# Side-chain swaps in a minibinder against an N-acetyltransferase domain-containing protein

The target is an N-acetyltransferase domain-containing protein.

Target sequence: MAPLLIAAITPDDPGFTALRVESLAQNYNMLRRLAENWQSGENRFNAPGEKLLGAFAYGQLVGVCGLNIDPFSQQVRAGRIRHLYIGERHRRQGIGHQLLVSVITHSGTSFDFLNTHAPSTAWSFYENLGFRPVYDEPQVTHRLFCSL

Starting binder sequence: MRNFSIDELLELVLIRGDDDEVYKLRKLARAGAVDELEAYLFKSVSFAPEEGHEIATRLTEALA

Co-folded model of the target and the binder:
Amino acid sequence: MAPLLIAAITPDDPGFTALRVESLAQNYNMLRRLAENWQSGENRFNAPGEKLLGAFAYGQLVGVCGLNIDPFSQQVRAGRIRHLYIGERHRRQGIGHQLLVSVITHSGTSFDFLNTHAPSTAWSFYENLGFRPVYDEPQVTHRLFCSL
Amino acid sequence: MRNFSIDELLELVLIRGDDDEVYKLRKLARAGAVDELEAYLFKSVSFAPEEGHEIATRLTEALA
């Protein structure tokens, strides 16, 4: 079984540029936006409870996902899943699941719930991880109430 | 006929640009800022200039 390592990353990590270039070739802009917000200082995932994790297969960075204090909500202790991206050749192998589990682990220390704005093709993915649909908020499709 | 519903357009922006881009798009559309929205769609979400103008016009009409 190929080893998968989940670890904290930054856009300065060597594999990030390759993933960003791949994503742009497929018309995905989330990694470009992440890198821009990192460079400007607008979002360095460095407030309490925030994290930016990468998934490494055989030492290669193949996935990225972040957790922020929800920048679109005024609710206290609201977090948001940000910028989930899995490299094209590594999709549908459970990497996204393992990465998101790692991102949400211990999030109850800082957050009461986690919001996400997920495209319809990802709704079952979030629901299988315990996220529930939200219908009355334009910037939220799903929410996970953090356990204990 | 290029008939996207507003929901389909927002889904496309979400897929391409994630939550930041949808949030910014909604703000610009509600403000009626068609030219700024068109520039935003081109720069940040990678719509072609021809597509961006039509999409910006439709979004501002629907959300304004």

Every structure and binding outcome here comes from a computed prediction of the interface, not a measurement.

## 1. Leu14Tyr

Q: Leu14, in the binder's first helix, rests against target His117, Ala118 and Pro119. Is the Leu14Tyr mutant predicted to outperform the parent, meaning the best design so far?

A: No, it is predicted to underperform badly. The mutant has no reliable placement on the target, perhaps because tyrosine's ring is too bulky to fit against this loop.

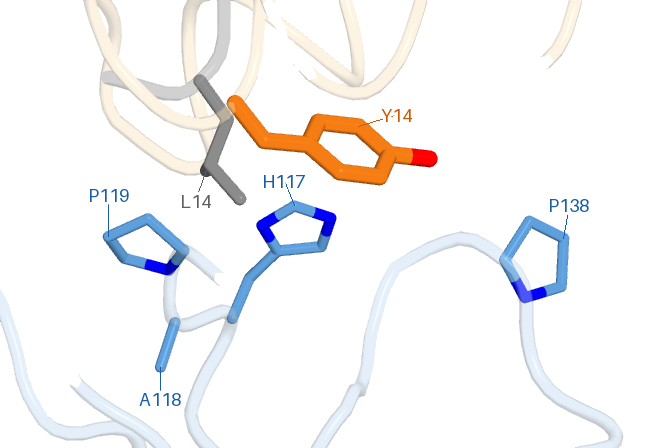
Leu14Tyr beside target His117, Ala118, Pro119 and Pro138, with the old side chain gray, the new one orange and target residues blue. These views use one predicted model apiece and draw its polar contacts as dashes; a bond that most other predictions lack is treated as absent in the text.

## 2. Glu11Arg and Lys43Arg

Q: In the first helix, Glu11 touches target Pro119 and hydrogen-bonds to Ser120's side chain and backbone. Binder Lys43, in the third helix, grazes target Arg32. How do Glu11Arg and Lys43Arg together affect predicted binding?

A: The mutant probably falls far below the parent, and its position is uncertain. Arginine cannot accept hydrogen bonds as glutamate does, a plausible cause, though neither swap is tested alone.

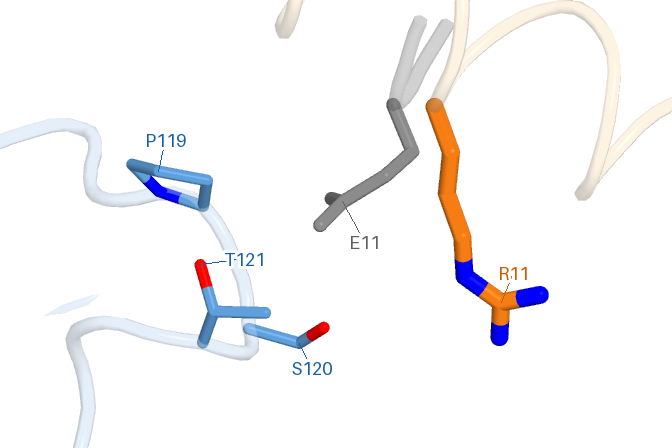
Glu11Arg laid onto the parent's pose, near target Pro119, Ser120 and Thr121.

## 3. Ser44Glu

Q: Ser44, in the third helix, hydrogen-bonds through its backbone to target Asn29 and Arg32. Does Ser44Glu strengthen predicted binding?

A: Yes, predicted binding strengthens, and this mutant becomes the parent. Glu44 keeps the backbone bond to target Arg32 and forms salt bridges with Arg32 and Arg33. Pairing with these positive charges likely outweighs the nearby like charge of target Glu36 and the lost contact between binder Arg16 and target Asn27.

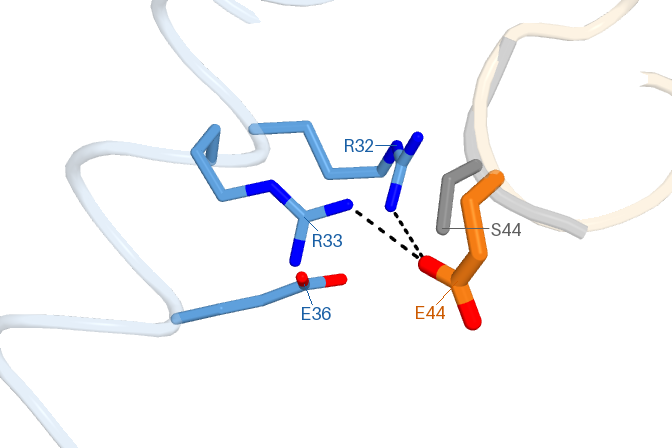
Ser44Glu with target Arg32, Arg33 and Glu36.

## 4. Lys43Glu

Q: Third-helix Lys43 has no consistent target contact in this parent. Is the Lys43Glu mutant expected to outperform it?

A: No, it is expected to do far worse, with no trustworthy bound arrangement. The contacts do not explain why, although another acid beside binder Glu44 might upset the local charge balance.

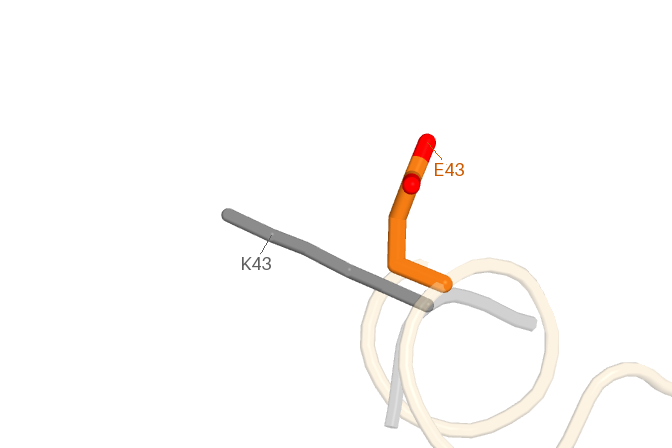
Lys43Glu laid onto the parent's pose, with no target residue close enough to draw.

## 5. Ser5Thr and Ala48Ser

Q: Ser5 and Ala48 lie in binder loops, neither in steady contact with the target. How does a mutant with Ser5Thr and Ala48Ser compare with the parent?

A: It probably outperforms the parent, by prediction, and both swaps carry forward. Neither new residue engages the target steadily, so the gain is unexplained and cannot be assigned to either one.

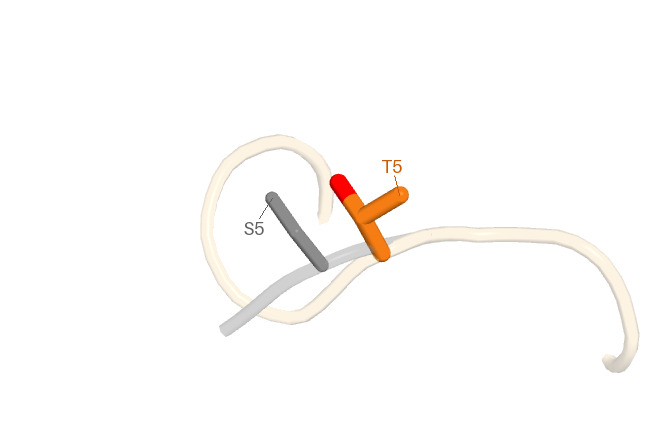
Ser5Thr, with no target residue close enough to draw.

## 6. Leu14Gln

Q: Leu14 offers a nonpolar surface to target His117, Ala118 and Pro119. Does Leu14Gln strengthen modelled binding?

A: No, modelled binding gets weaker. Gln14 hydrogen-bonds to target His117 and still touches Pro119, but leaves Ala118. Elsewhere, binder Asp19 loses its salt bridge to target Arg82 and leans on Arg80, while binder Asp20 gains a hydrogen bond to target Asn37. The new polar contacts seem a poor exchange for leucine's fit.

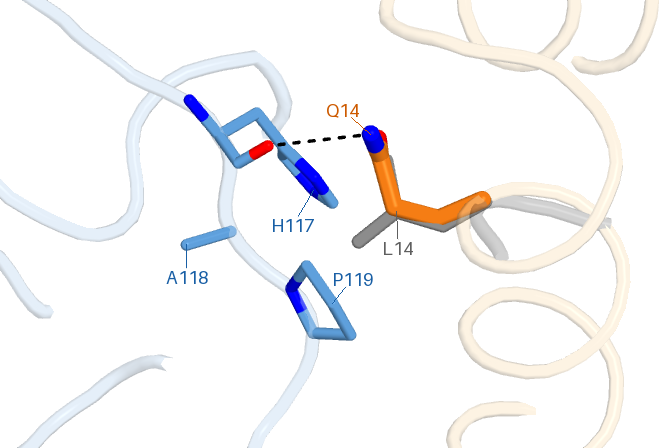
Leu14Gln with target His117, Ala118 and Pro119.

## 7. Tyr23Glu

Q: Tyr23, in the second helix, lies against target Phe72 and Gln139. Is the Tyr23Glu mutant predicted to outperform the parent?

A: No, it is predicted to underperform. Glu23 keeps both neighbours and hydrogen-bonds to Gln139, and binder Arg26 gains a bond to target Pro138. However, binder Val22 leaves target His117, and binder Arg16 and Glu44 lose backbone hydrogen bonding. An aromatic ring may seat the binder better against Phe72.

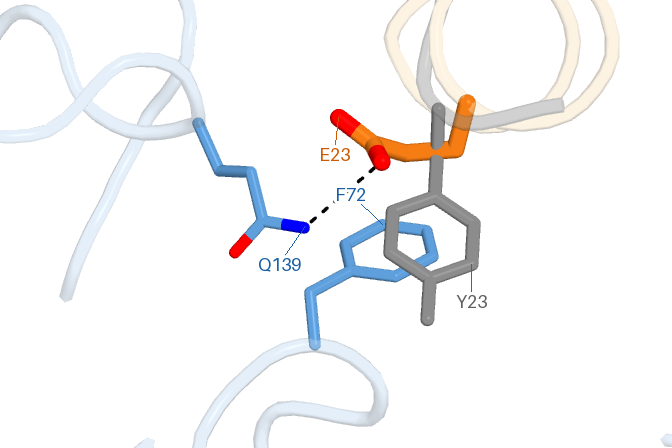
Tyr23Glu with target Phe72 and Gln139.

## 8. Glu11Thr and Val45Glu

Q: Binder Glu11 touches target Pro119 and hydrogen-bonds to Ser120, while third-helix Val45 brushes target Asn29 and Arg32. What do Glu11Thr and Val45Glu do to computed binding?

A: The mutant probably underperforms by a wide margin and has no dependable placement. Threonine may be too short to reach Ser120, but the new charge at position 45 could also be responsible.

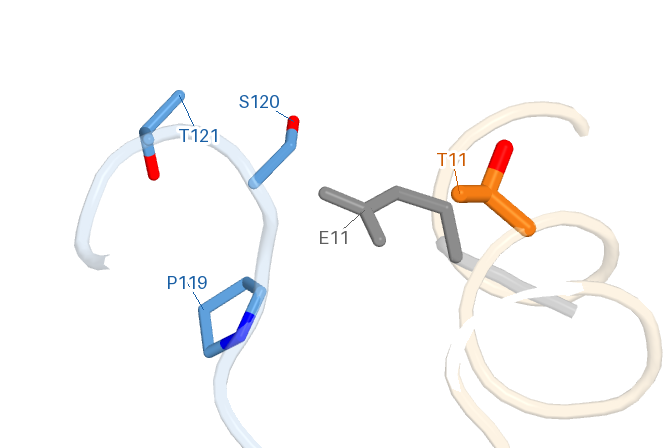
Glu11Thr laid onto the parent's pose, near target Pro119, Ser120 and Thr121.

## 9. Leu14His and Ile15Val

Q: In the first helix, Leu14 meets target His117, Ala118 and Pro119, and Ile15 meets target Tyr28 and Pro119. Do Leu14His and Ile15Val strengthen predicted binding?

A: No, predicted binding weakens. His14 keeps leucine's partners and adds hydrogen bonds to His117, but the shorter Val15 hardly reaches Tyr28 or Pro119. Poorer nonpolar packing is a likely cause, with each swap's share unknown.

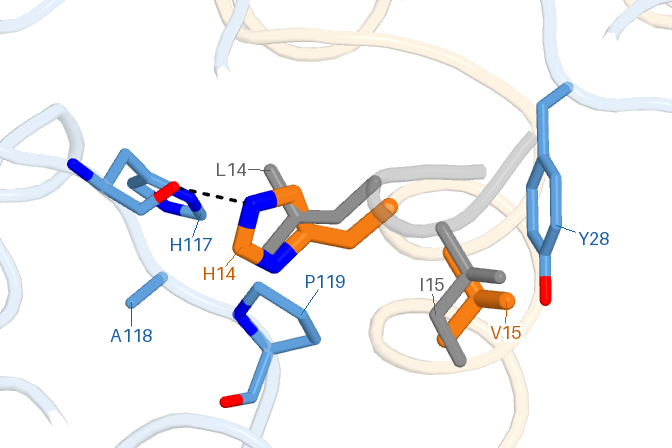
Leu14His and Ile15Val with target Tyr28, His117, Ala118 and Pro119.

## 10. Gly17Phe

Q: Gly17 ends the first helix, just grazing target Asn29. Is the Gly17Phe mutant expected to bind better than the parent?

A: No, it is expected to bind far worse, and no convincing complex emerges. There may be no room for a side chain here, or the backbone may need glycine's flexibility.

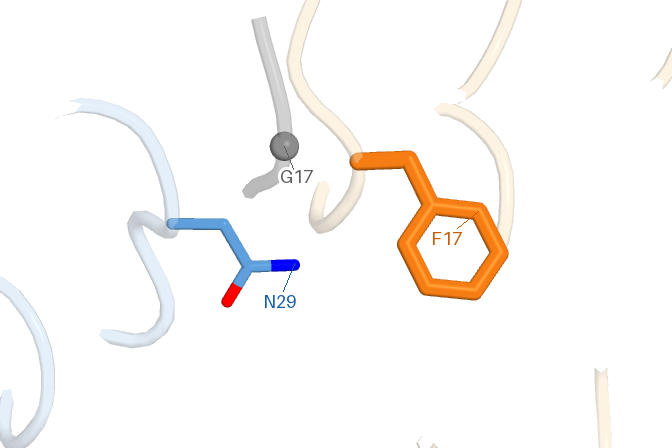
Gly17Phe with target Asn29.

## 11. Leu25Ser

Q: Leu25, in the second helix, makes no lasting contact with the target. How does Leu25Ser affect predicted binding?

A: The mutant probably outperforms the parent, and it takes over that role. Ser25 has no steady target contact either, so the interface offers no explanation. Any effect may be indirect, through the binder's own helix packing.

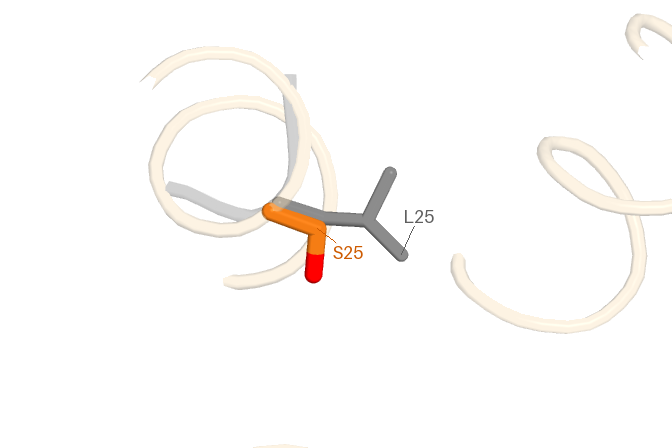
Leu25Ser, with no target residue close enough to draw.

## 12. Gly17Lys

Q: Binder Gly17 now lightly touches target Asn29 and Met30. Does Gly17Lys strengthen computed binding?

A: No, computed binding gets much weaker, leaving the binder's position uncertain. Nearby target Arg32 and Arg33 could repel lysine, but uncharged phenylalanine also fares badly here, so crowding or backbone strain is the likelier shared cause.

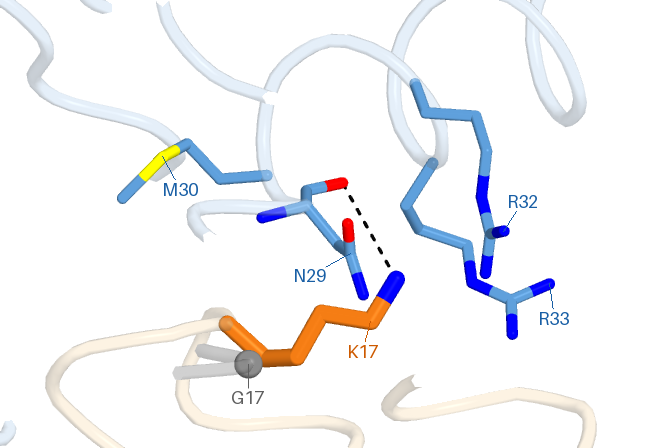
Gly17Lys with target Asn29, Met30, Arg32 and Arg33.

## 13. Arg16Met and Asp19Asn

Q: First-helix Arg16 hydrogen-bonds through its backbone to target Asn29. Second-helix Asp19 forms salt bridges with target Arg80 and Arg82, touches Phe72 and makes a backbone hydrogen bond to Gln139. Is a mutant with Arg16Met and Asp19Asn predicted to outperform the parent?

A: No, it is predicted to underperform severely, with no reliable bound structure. Removing the charge that pairs with the target's arginines is the likely cause, though the swaps are not separated.

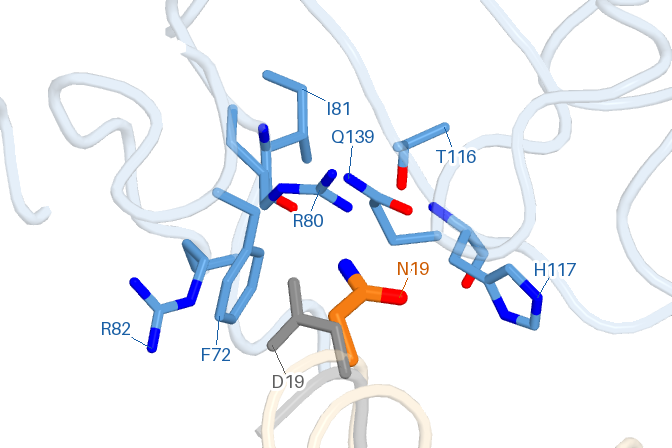
Asp19Asn with target residues including Phe72, Arg80, Arg82 and Gln139.

## 14. Arg16Ser

Q: Binder Arg16 holds target Asn29 through its backbone alone. How does Arg16Ser compare with the parent in modelled binding?

A: It probably underperforms. Ser16 keeps the same hydrogen bonds, so the contacts do not account for the drop. Serine's lower tendency to form helices is one possibility.

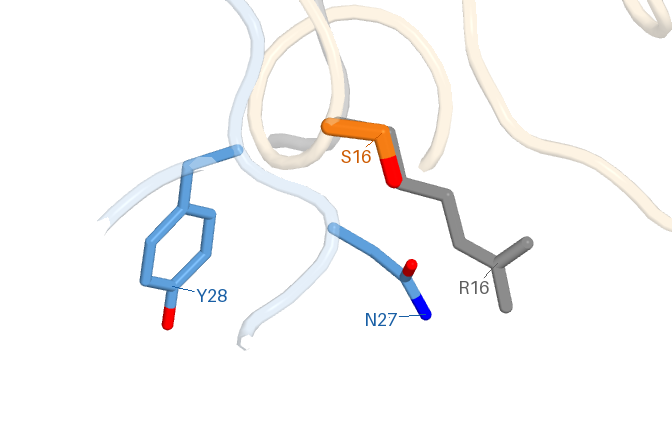
Arg16Ser with target Asn27 and Tyr28.

## 15. Ile15Phe

Q: Binder Ile15 nestles against target Tyr28 and Pro119. Does Ile15Phe strengthen predicted binding?

A: No, predicted binding gets weaker. Phe15 keeps Pro119 but loses Tyr28. Since valine also makes poor contact here, isoleucine's shape seems to matter beyond being nonpolar.

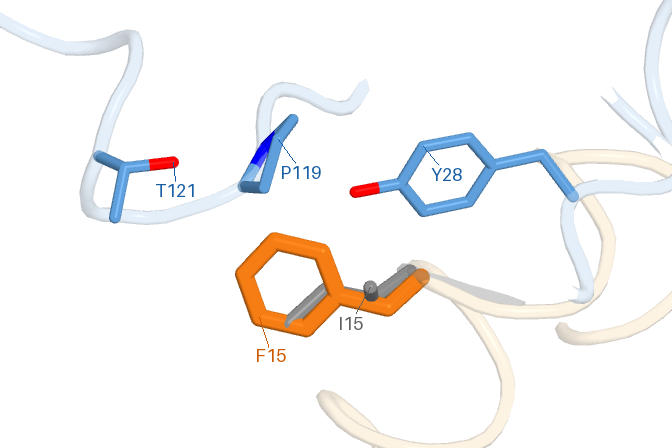
Ile15Phe with target Tyr28, Pro119 and Thr121.

## 16. Arg16Gln and Val22Tyr

Q: Binder Arg16 bonds to target Asn29, and second-helix Val22 touches target His117. Is a mutant with Arg16Gln and Val22Tyr expected to outperform the parent?

A: No, they are expected to perform alike, and the parent stays. Gln16 keeps the backbone bonds and touches target Asn27, Tyr22 spans target His117 and Gln139, and binder Glu21 settles against target Arg33. The extra contact apparently brings no net benefit.

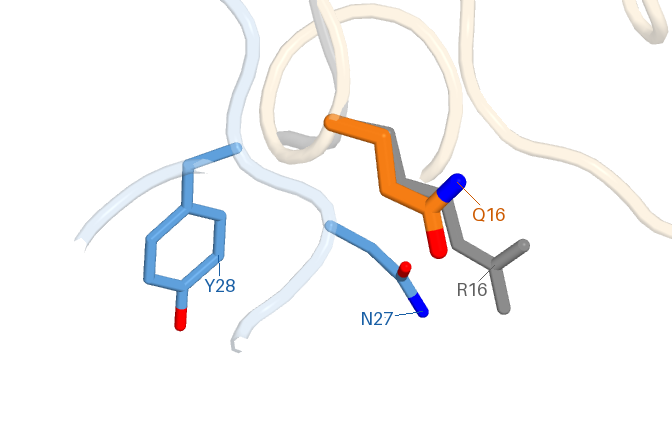
Arg16Gln with target Asn27 and Tyr28.

## 17. Glu21Trp

Q: Glu21, in the second helix, forms a salt bridge with target Arg33. How does Glu21Trp affect computed binding?

A: The mutant probably does far worse than the parent. Trp21 lies against target Asn29 and Arg33, and binder Asp20 trades its packing against Arg33 for a salt bridge. Binder Asp18 loses its packing against target Met30 and His83. The bulky, uncharged ring likely disturbs this acidic stretch.

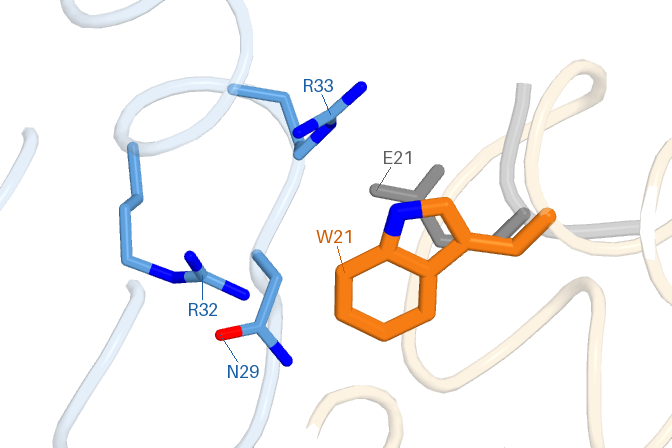
Glu21Trp with target Asn29, Arg32 and Arg33.

## 18. Leu14Val

Q: Binder Leu14 spans target His117, Ala118 and Pro119. Does Leu14Val strengthen modelled binding?

A: No, modelled binding weakens. Val14 touches His117 and Pro119 but misses Ala118. Taken with the larger and more polar replacements, this suggests that the site suits leucine in both size and nonpolar character.

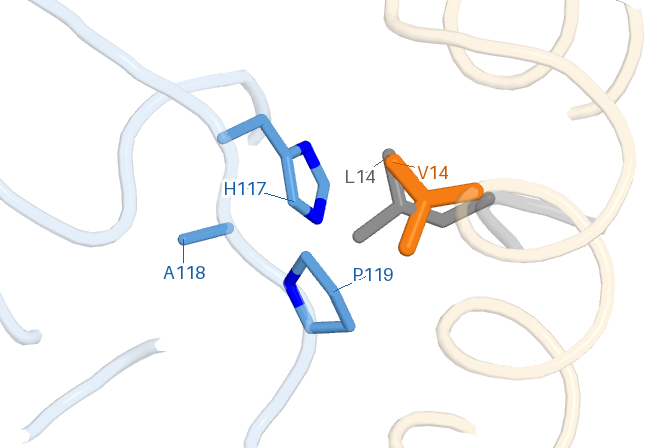
Leu14Val with target His117, Ala118 and Pro119.

## 19. Val22Tyr

Q: Binder Val22 rests on target His117. Is Val22Tyr alone predicted to outperform the parent?

A: No, the two are predicted to perform alike, so the parent is kept. Tyr22 adds contact with target Gln139, while binder Arg16 and Glu21 gain contacts with target Asn27 and Asn29, respectively. Losses may offset these gains: binder Leu14 leaves target Ala118, binder Asp19 loses its salt bridge to target Arg80, and Arg16 loses some hydrogen bonding to Asn29.

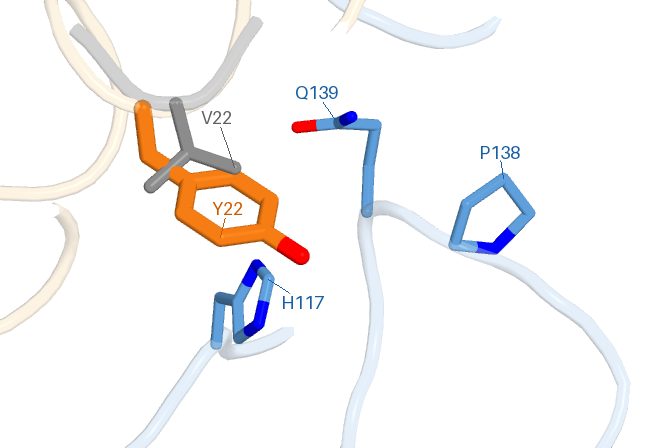
Val22Tyr with target His117, Pro138 and Gln139.

## What this target wants from a binder

The best design is mutant 11, which carries Ser5Thr, Leu25Ser, Ser44Glu and Ala48Ser. Its interface is confidently modelled, and it is predicted to bind far better than the start.

Final binder sequence: MRNFTIDELLELVLIRGDDDEVYKSRKLARAGAVDELEAYLFKEVSFSPEEGHEIATRLTEALA

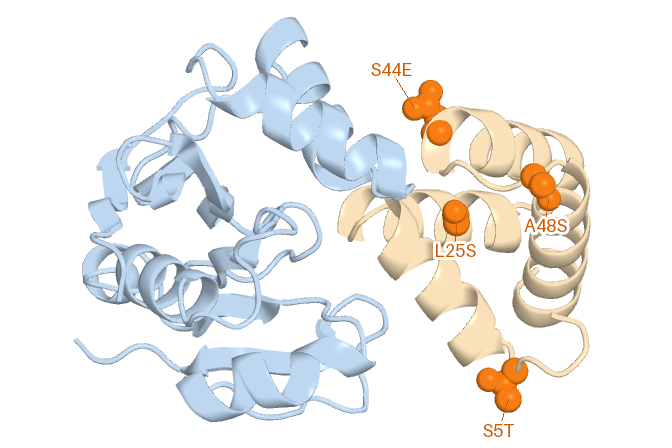
The whole final complex, with the target pale blue, the binder pale orange and side chains that differ from the start as orange spheres.

The predictions favor acidic side chains facing the target's arginines. Binder Asp19 pairs with target Arg80 and Arg82, Asp20 with target Arg82, Glu21 with target Arg33, and Glu44 with target Arg32 and Arg33. Binder Glu11 and Asp18 add hydrogen bonds to target Ser120 and His83, respectively, though neither is tested alone.

They also favor closely fitted packing against the target's loops: leucine at binder position 14 against target His117 to Pro119, isoleucine at 15 against target Tyr28 and Pro119, and tyrosine at 23 against target Phe72. Position 17 does best as glycine, while 22 accepts valine or tyrosine. Swaps away from the interface can help or hurt for reasons the contacts do not reveal.

The predictions argue against resizing binder residues 14 and 15, making 14 polar, putting serine at 16, adding bulk at 17 or 21, and removing the paired acids. Added negative charge needs the right setting: glutamate improves predicted binding at 44, where it reaches arginines, but weakens it at 23 and 43.